# Substitutions in a minibinder against a bacterial adenylyltransferase

A histidine stands out in the binding site on bacterial D-glycero-beta-D-manno-heptose 1-phosphate adenylyltransferase: its ring forms hydrogen bonds with neighbouring aspartates of a 68-residue minibinder. Each round below makes a substitution in that binder and compares the result with the current lead, the best design so far. All structures and binding effects described here are predicted by computation, not measured in a laboratory.

Target sequence: MIALSWEIAITQSNKWKDTGNKIVFTNGCYDLVHRGHIDLLTKAKSKGDKLIVGLNSDRSVKQLKGNDRPIQNFEDRLIIINAINCVDMVVGFDEDTPDKIIKRLLPDVLVKGGDYSMNSIVGANTVISHGGSVEIIDLIPGKSTSSLIDHIFKLK

Starting binder: SRQAALEQYAKKIYAWMNSDDDADPELSEEELPVAKKLADAYGAKKVDVSDFTDEEIAIGRRIYERLQ

Here is the predicted structure of the unmutated complex.
């Protein structure tokens, strides 16, 4: 489902928790969706019962990746992520990091893709202090929005 | 100051790395360890210029400027 506000996302997440579901959270820009994203989200879902994806607003993507990003606007990225079979809910955030939305949702499992230490993962301490866990998932090498963009430009 | 500049680099890099959902970061093999070190320092609230070499600070600055 697409949660159009944090209140809707928090209410739905709490309803799932009250019925015994383990809540998984992961965040990202998800600009040009590729198989690396599908692999990450599929593995994230396997860590619990319901997967919530935090999606950066267009403003926060521009702050993080520059004015030429995102390639696809927030509304389109919401629809695309919501259509992925393993995604149970997608919710936007405007901040540069998911710290505040993680503090509001308090997921049971926080998932990050890549090679991170616990000190560099936003929300890790919050989730662990609340009795949850943090899972780091290896990304498929060579799969990125940037590599797709570079490949497209090189075709000419 | 160098300390204030390094904190600014670390803050931006920390935010950027926590938004990154891609396997191939936009960082070179030289840049990636420095970005991780700055992000770790910022996350631990222990960004201290004395913990970084001049080369690491210069790399952090290049990453920061590219992200602007």
């Amino acid at each position: 489902m697409i949660a159009l506000s944090w209140e809707i996302a928090i209410t739905q997440s709490n309803k799932w928790k009250d019925t015994g579901n383990k809540i998984v959270f992961t965040n990202g820009c998800y600009d040009l969706v590729h198989r690396g994203h599908i692999d990450l989200l599929t593995k994230a879902k396997s860590k619990g019962d319901k997967l919530i994806v935090g999606l950066n607003s267009d403003r926060s993507v521009k702050q993080l990746k520059g004015n030429d990003r995102p390639i696809q606007n927030f509304e389109d990225r919401l629809i695309i992520i919501n259509a992925i079979n393993c995604v149970d809910m997608v919710v936007g955030f405007d901040e540069d990091t998911p710290d505040k939305i993680i503090k509001r949702l308090l997921p049971d499992v926080l998932v990050k893709g890549g090679d991170y230490s616990m000190n560099s993962i936003v929300g890790a301490n919050t989730v662990i202090s609340h009795g949850g866990s943090v899972e780091i998932i290896d990304l498929i090498p060579g799969k990125s929005t940037s590599s797709l963009i570079d490949h497209i430009f090189k075709l000419k | 100051s160098r300390q204030a500049a390094l904190e600014q680099y670390a803050k931006k890099i920390y935010a950027w790395m926590n938004s990154d959902d891609d396997a191939d970061p936009e960082l070179s093999e030289e840049e990636l360890p420095v970005a991780k070190k700055l992000a770790d320092a910022y996350g631990a609230k222990k960004v201290d210029v004395s913990d970084f070499t001049d080369e690491e600070i210069a790399i952090g600055r290049r990453i920061y400027e590219r992200l602007q």

## Round 1: Y14A

Binder Y14, in the first helix, rests against target S120 and V122. Trimmed to alanine, it underperforms in silico, and the starting design remains the current lead. The variant has no reliably modelled pose, but a methyl group is probably too small to cover this patch.

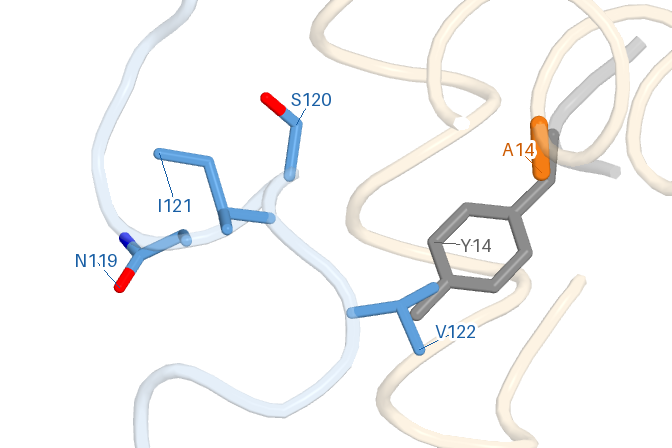
Y14A near target S120 and V122, with the old side chain in gray, the new one in orange and target residues in blue. Here and below, any dashes link polar atoms that lie close in one sampled model; the description keeps to bonds found in a majority of the models.

## Round 2: D21Y

Loop residue D21 lies against target G28, Y30 and H37, hydrogen-bonding to H37 and the backbone of C29 and Y30. Substituting tyrosine is expected to hurt, so aspartate stays. The binder can no longer be placed with confidence; a bulky ring plausibly suits this polar niche less well than a compact carboxylate.

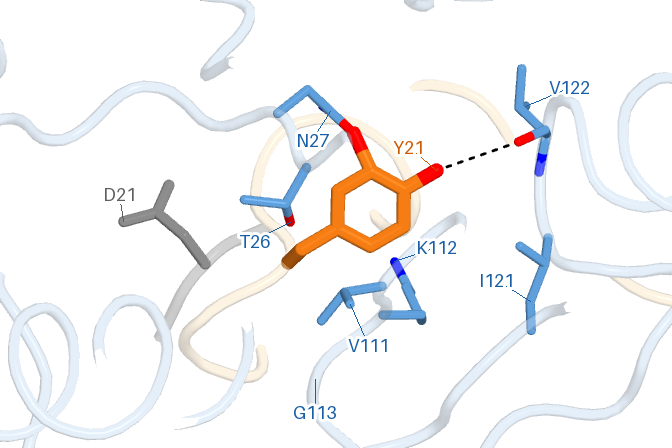
D21Y, shown with target T26, N27, K112 and G113.

## Round 3: D22L

In the binder's second helix, D22 hydrogen-bonds to target H34, H37 and the T145 backbone, and touches S144. The leucine variant is inferior by the score and is set aside. Its pose is uncertain, though leucine's inability to form side-chain hydrogen bonds is a likely cause.

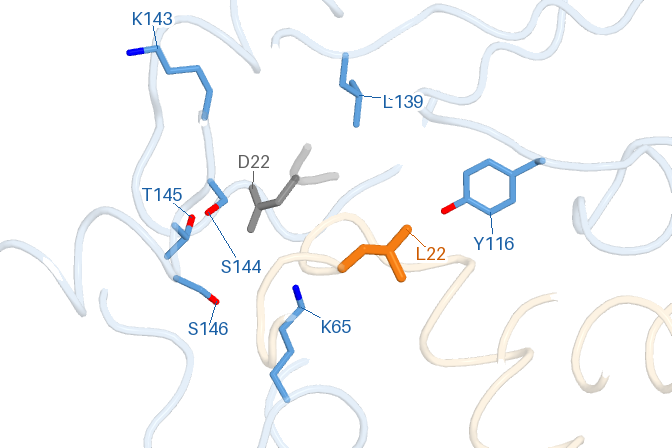
D22L, overlaid on the earlier design's pose beside target K143, S144 and T145.

## Round 4: P25N

P25, also in the second helix, makes no consistent contact with the target. With asparagine here, the design outperforms the start in silico by a wide margin and becomes the current lead.

N25 lies against target K143 and hydrogen-bonds to the backbone of I140 and K143. Elsewhere, binder S19 gains a bond to the target D96 backbone, while binder M17 and A23 lose backbone bonds. The amide probably helps by anchoring a target loop that proline's side chain cannot hydrogen-bond to, and removing proline may also relax the helix.

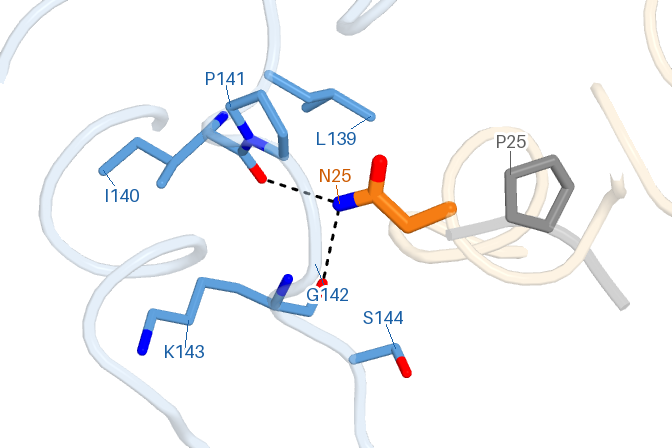
P25N beside the target stretch from L139 to S144.

## Round 5: E26Q

Binder E26 touches and hydrogen-bonds to target S146. Glutamine, its neutral counterpart, performs about equally in silico and is not adopted. Q26 keeps the same contacts, suggesting that this interaction does not need a charge.

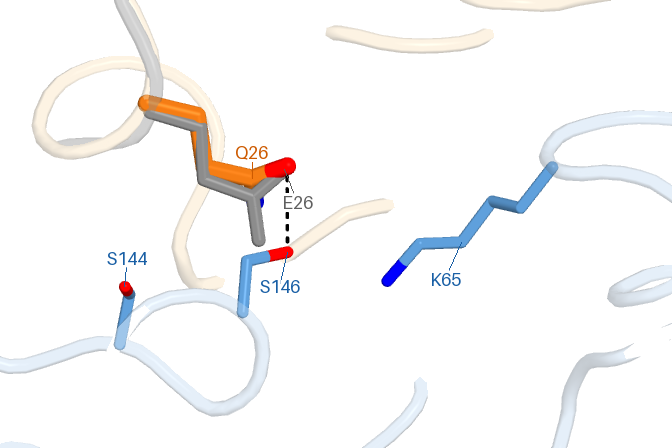
E26Q with target K65, S144 and S146.

## Round 6: S19L

S19 ends the binder's first helix, hydrogen-bonding to the target backbone at D96 and, through its own backbone, at C29. Leucine here is expected to hurt severely, and serine is retained.

L19 presses against target N56, L64, F93, D96 and T97, and its backbone bonds to N56, but serine's hydrogen bonds are gone. More contact need not mean a better fit: the branched hydrocarbon probably crowds polar groups while offering them no partner.

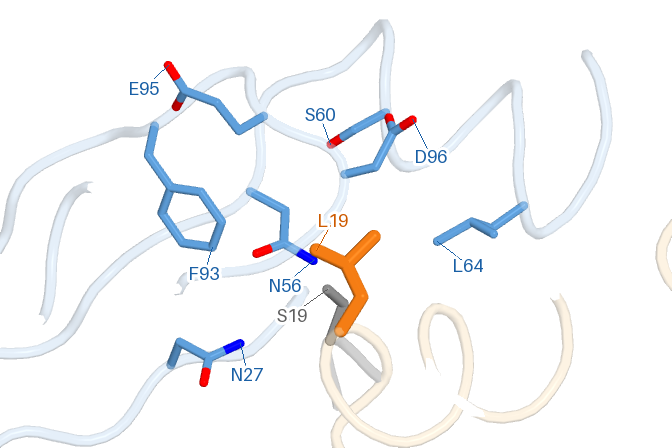
S19L among target N56, L64, F93 and D96.

## Round 7: S19N

The same serine, with its links to target C29 and D96, now becomes asparagine. The result is level by the score, leaving the current lead unchanged. N19 keeps the D96 backbone bond, hydrogen-bonds to target N56 and touches L64. Because asparagine resembles leucine in shape, the comparison suggests that polarity matters here.

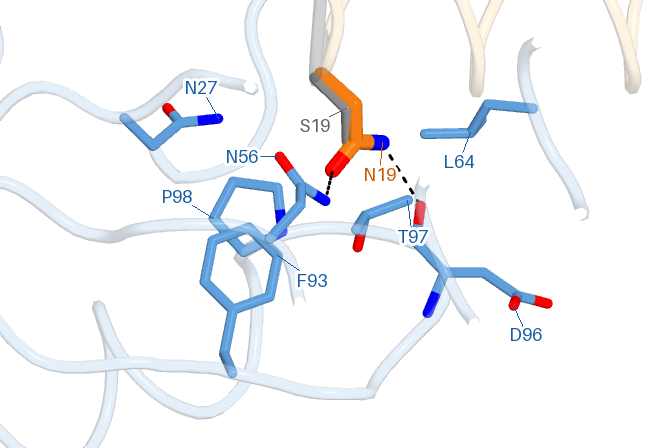
S19N among target N56, L64, D96 and T97.

## Round 8: D22L

Leucine replaces D22 again, this time in the binder carrying N25, where the aspartate hydrogen-bonds to target H34, H37 and T145. The variant underperforms in silico and is dropped.

L22 contacts target G36, H37 and L139 without hydrogen bonding, and neighbouring binder D21 loses its bonds to the target C29 and Y30 backbone. D22 thus appears both to engage the histidines and to help position its neighbour.

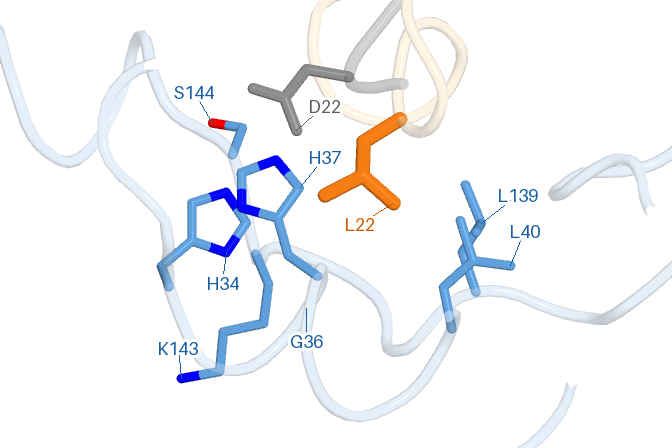
D22L with target H34, G36, H37 and L139.

## Round 9: D40R

D40, in the binder's third helix, hydrogen-bonds to target S117 and S120. Reversing its charge with arginine is expected to make little difference, so aspartate remains. R40 only grazes target S117, N119 and S120, which implies that the original bonds contribute little, perhaps because water can replace them.

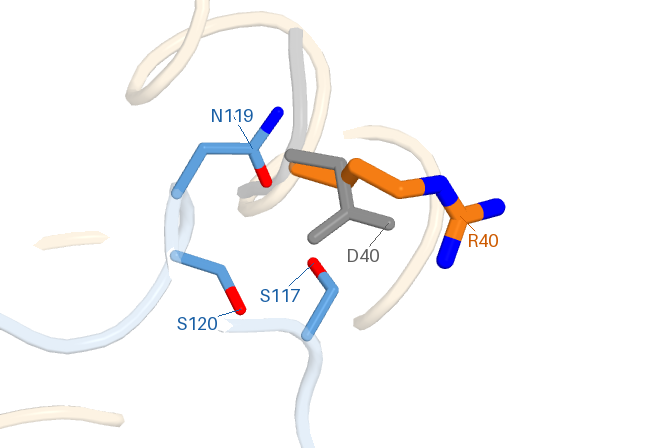
D40R beside target S117, N119 and S120.

## Round 10: A44L

One helical turn further along, binder A44 scarcely reaches target N119. Enlarging it to leucine leaves the design comparable by the score, and the substitution is not kept. L44 does settle against N119, but a hydrocarbon probably gains little from meeting a polar amide.

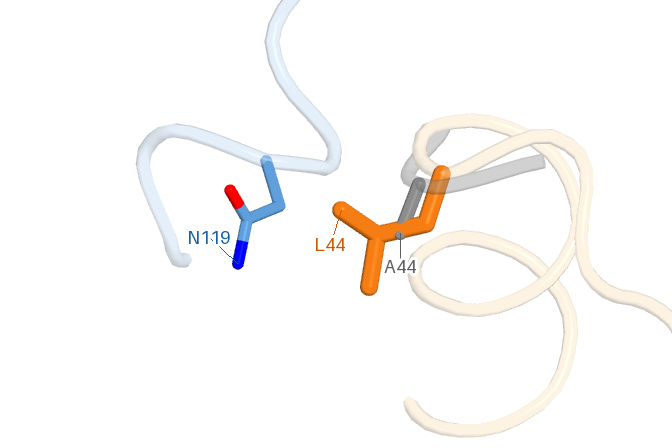
A44L next to target N119.

## Round 11: D20F

Binder loop residue D20 touches target C29 and forms a salt bridge with K65. Phenylalanine in its place is inferior by the score, and the current lead stands. F20 makes only glancing contact with target K112 and Y116, and binder S19 loses its bond to target D96. The ring apparently gives up a charge pair without finding a pocket in return.

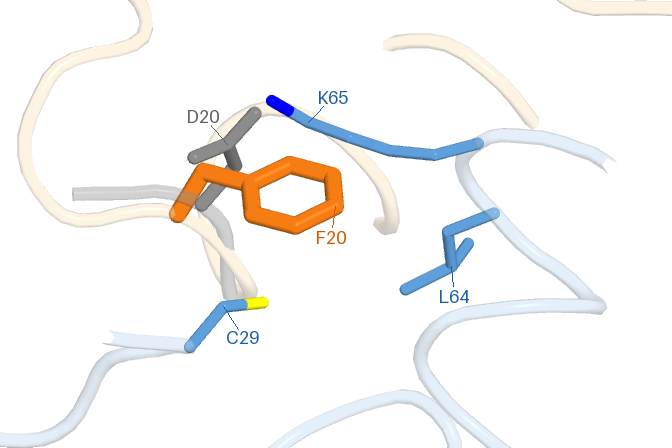
D20F with target C29, L64 and K65.

## Round 12: Y14V

Valine replaces binder Y14, whose ring covers target S120 and V122. This is expected to hurt and is not carried forward. V14 merely brushes S120 and no longer meets V122. Like alanine, it seems too short, so hydrophobic character alone is probably insufficient.

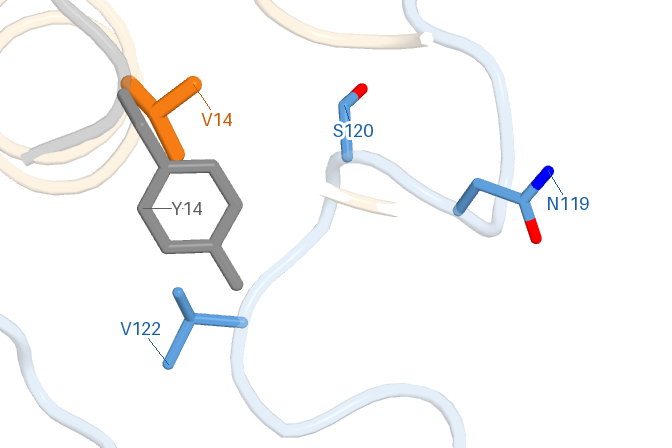
Y14V beside target N119, S120 and V122.

## Round 13: S19Y

Binder S19, bonded to the target backbone at C29 and D96, is changed to tyrosine. The variant falls far short of the current lead, underperforming heavily in silico, and is discarded. No dependable pose emerges, but the leucine and asparagine results suggest a confined polar space that cannot house a ring, even one bearing a hydroxyl.

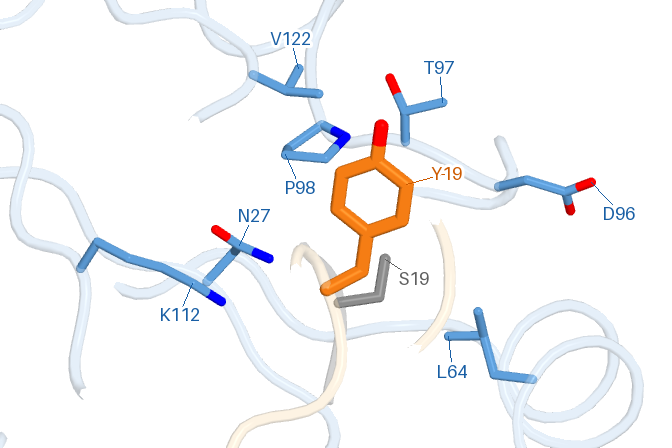
S19Y with target N27, L64, D96 and P98.

## Round 14: D21N

Asparagine preserves the shape of binder D21, the partner of target H37 and the C29 and Y30 backbone, while removing its charge. By the score the variant is inferior, so D21 stays.

N21 hydrogen-bonds instead to target T26 and Y30 and to the backbone of N27 and G113. Together with D21Y, this suggests that the original niche prefers a carboxylate, whose oxygens can both accept hydrogen bonds.

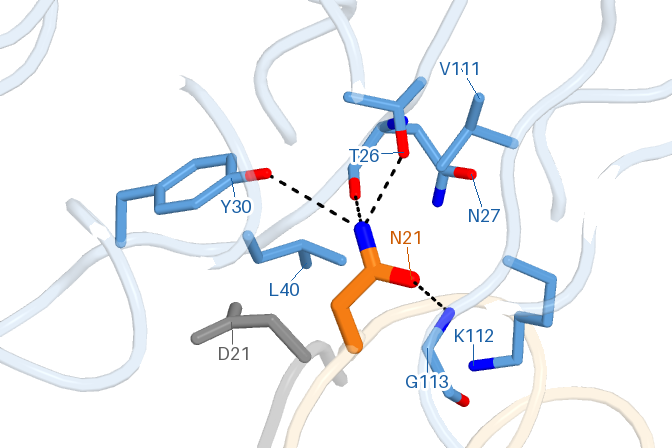
D21N among target T26, N27, Y30 and G113.

## Round 15: Y14F

Phenylalanine removes only the hydroxyl from binder Y14, which sits against target S120 and V122. The design is superior by the score, making Y14F/P25N the current lead.

F14 touches the same residues, so the contacts do not explain the gain. One possibility is that the ring supplies the reach that alanine and valine lack, without the cost of partly burying a hydroxyl.

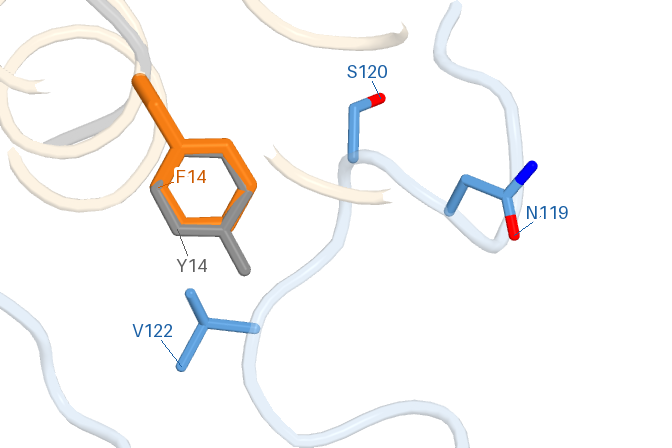
Y14F beside target N119, S120 and V122.

## Round 16: D24L

D24, in the binder's second helix, touches and hydrogen-bonds to target Y116. The leucine variant outperforms the current lead in silico and replaces it.

L24 spreads across target G114, D115 and Y116. Binder M17 regains its backbone bond to target Y116, and binder K36 its salt bridge with target D115. Leucine probably packs better on this loop, and it may also relieve repulsion between binder D24 and target D115.

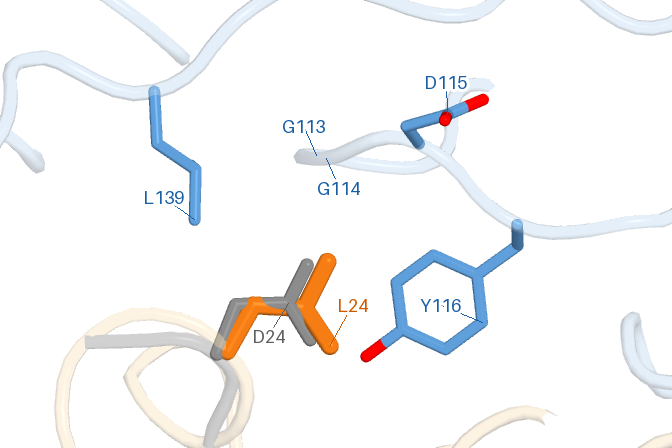
D24L with target G114, D115 and Y116.

## The design carrying Y14F/D24L/P25N

The best design overall combines Y14F/D24L/P25N. It is far superior to the start by the score, and its interface is predicted with confidence.

Final binder: SRQAALEQYAKKIFAWMNSDDDALNELSEEELPVAKKLADAYGAKKVDVSDFTDEEIAIGRRIYERLQ

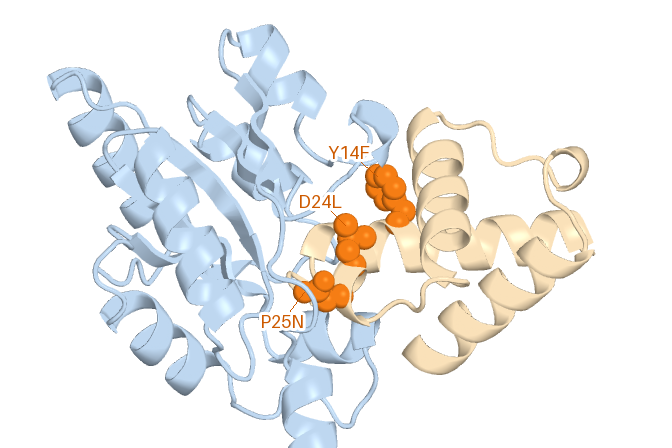
The whole complex, with the target in pale blue, the binder in pale orange and the Y14F/D24L/P25N side chains as orange spheres.

## What this target wants from a binder

The predictions favor a polar, acidic centre. Binder D20 pairs with target K65, D21 engages target H37 and the C29 and Y30 backbone, and D22 bonds to target H34, H37 and T145. Just before them, position 19 calls for a compact hydrogen-bonding side chain, serine or asparagine.

Around that centre, the models prefer phenylalanine at 14 against target S120 and V122, leucine at 24 against target G114 to Y116, and asparagine at 25, which reaches the target I140 and K143 backbone and brings the largest predicted gain. Binder positions 26, 40 and 44 tolerate the substitutions tried without benefiting from them.

The changes to avoid, by these predictions, are leucine or tyrosine at 19, short side chains at 14, and hydrophobic or aromatic replacements for the central aspartates. At position 21, even a neutral amide of the same shape is expected to hurt.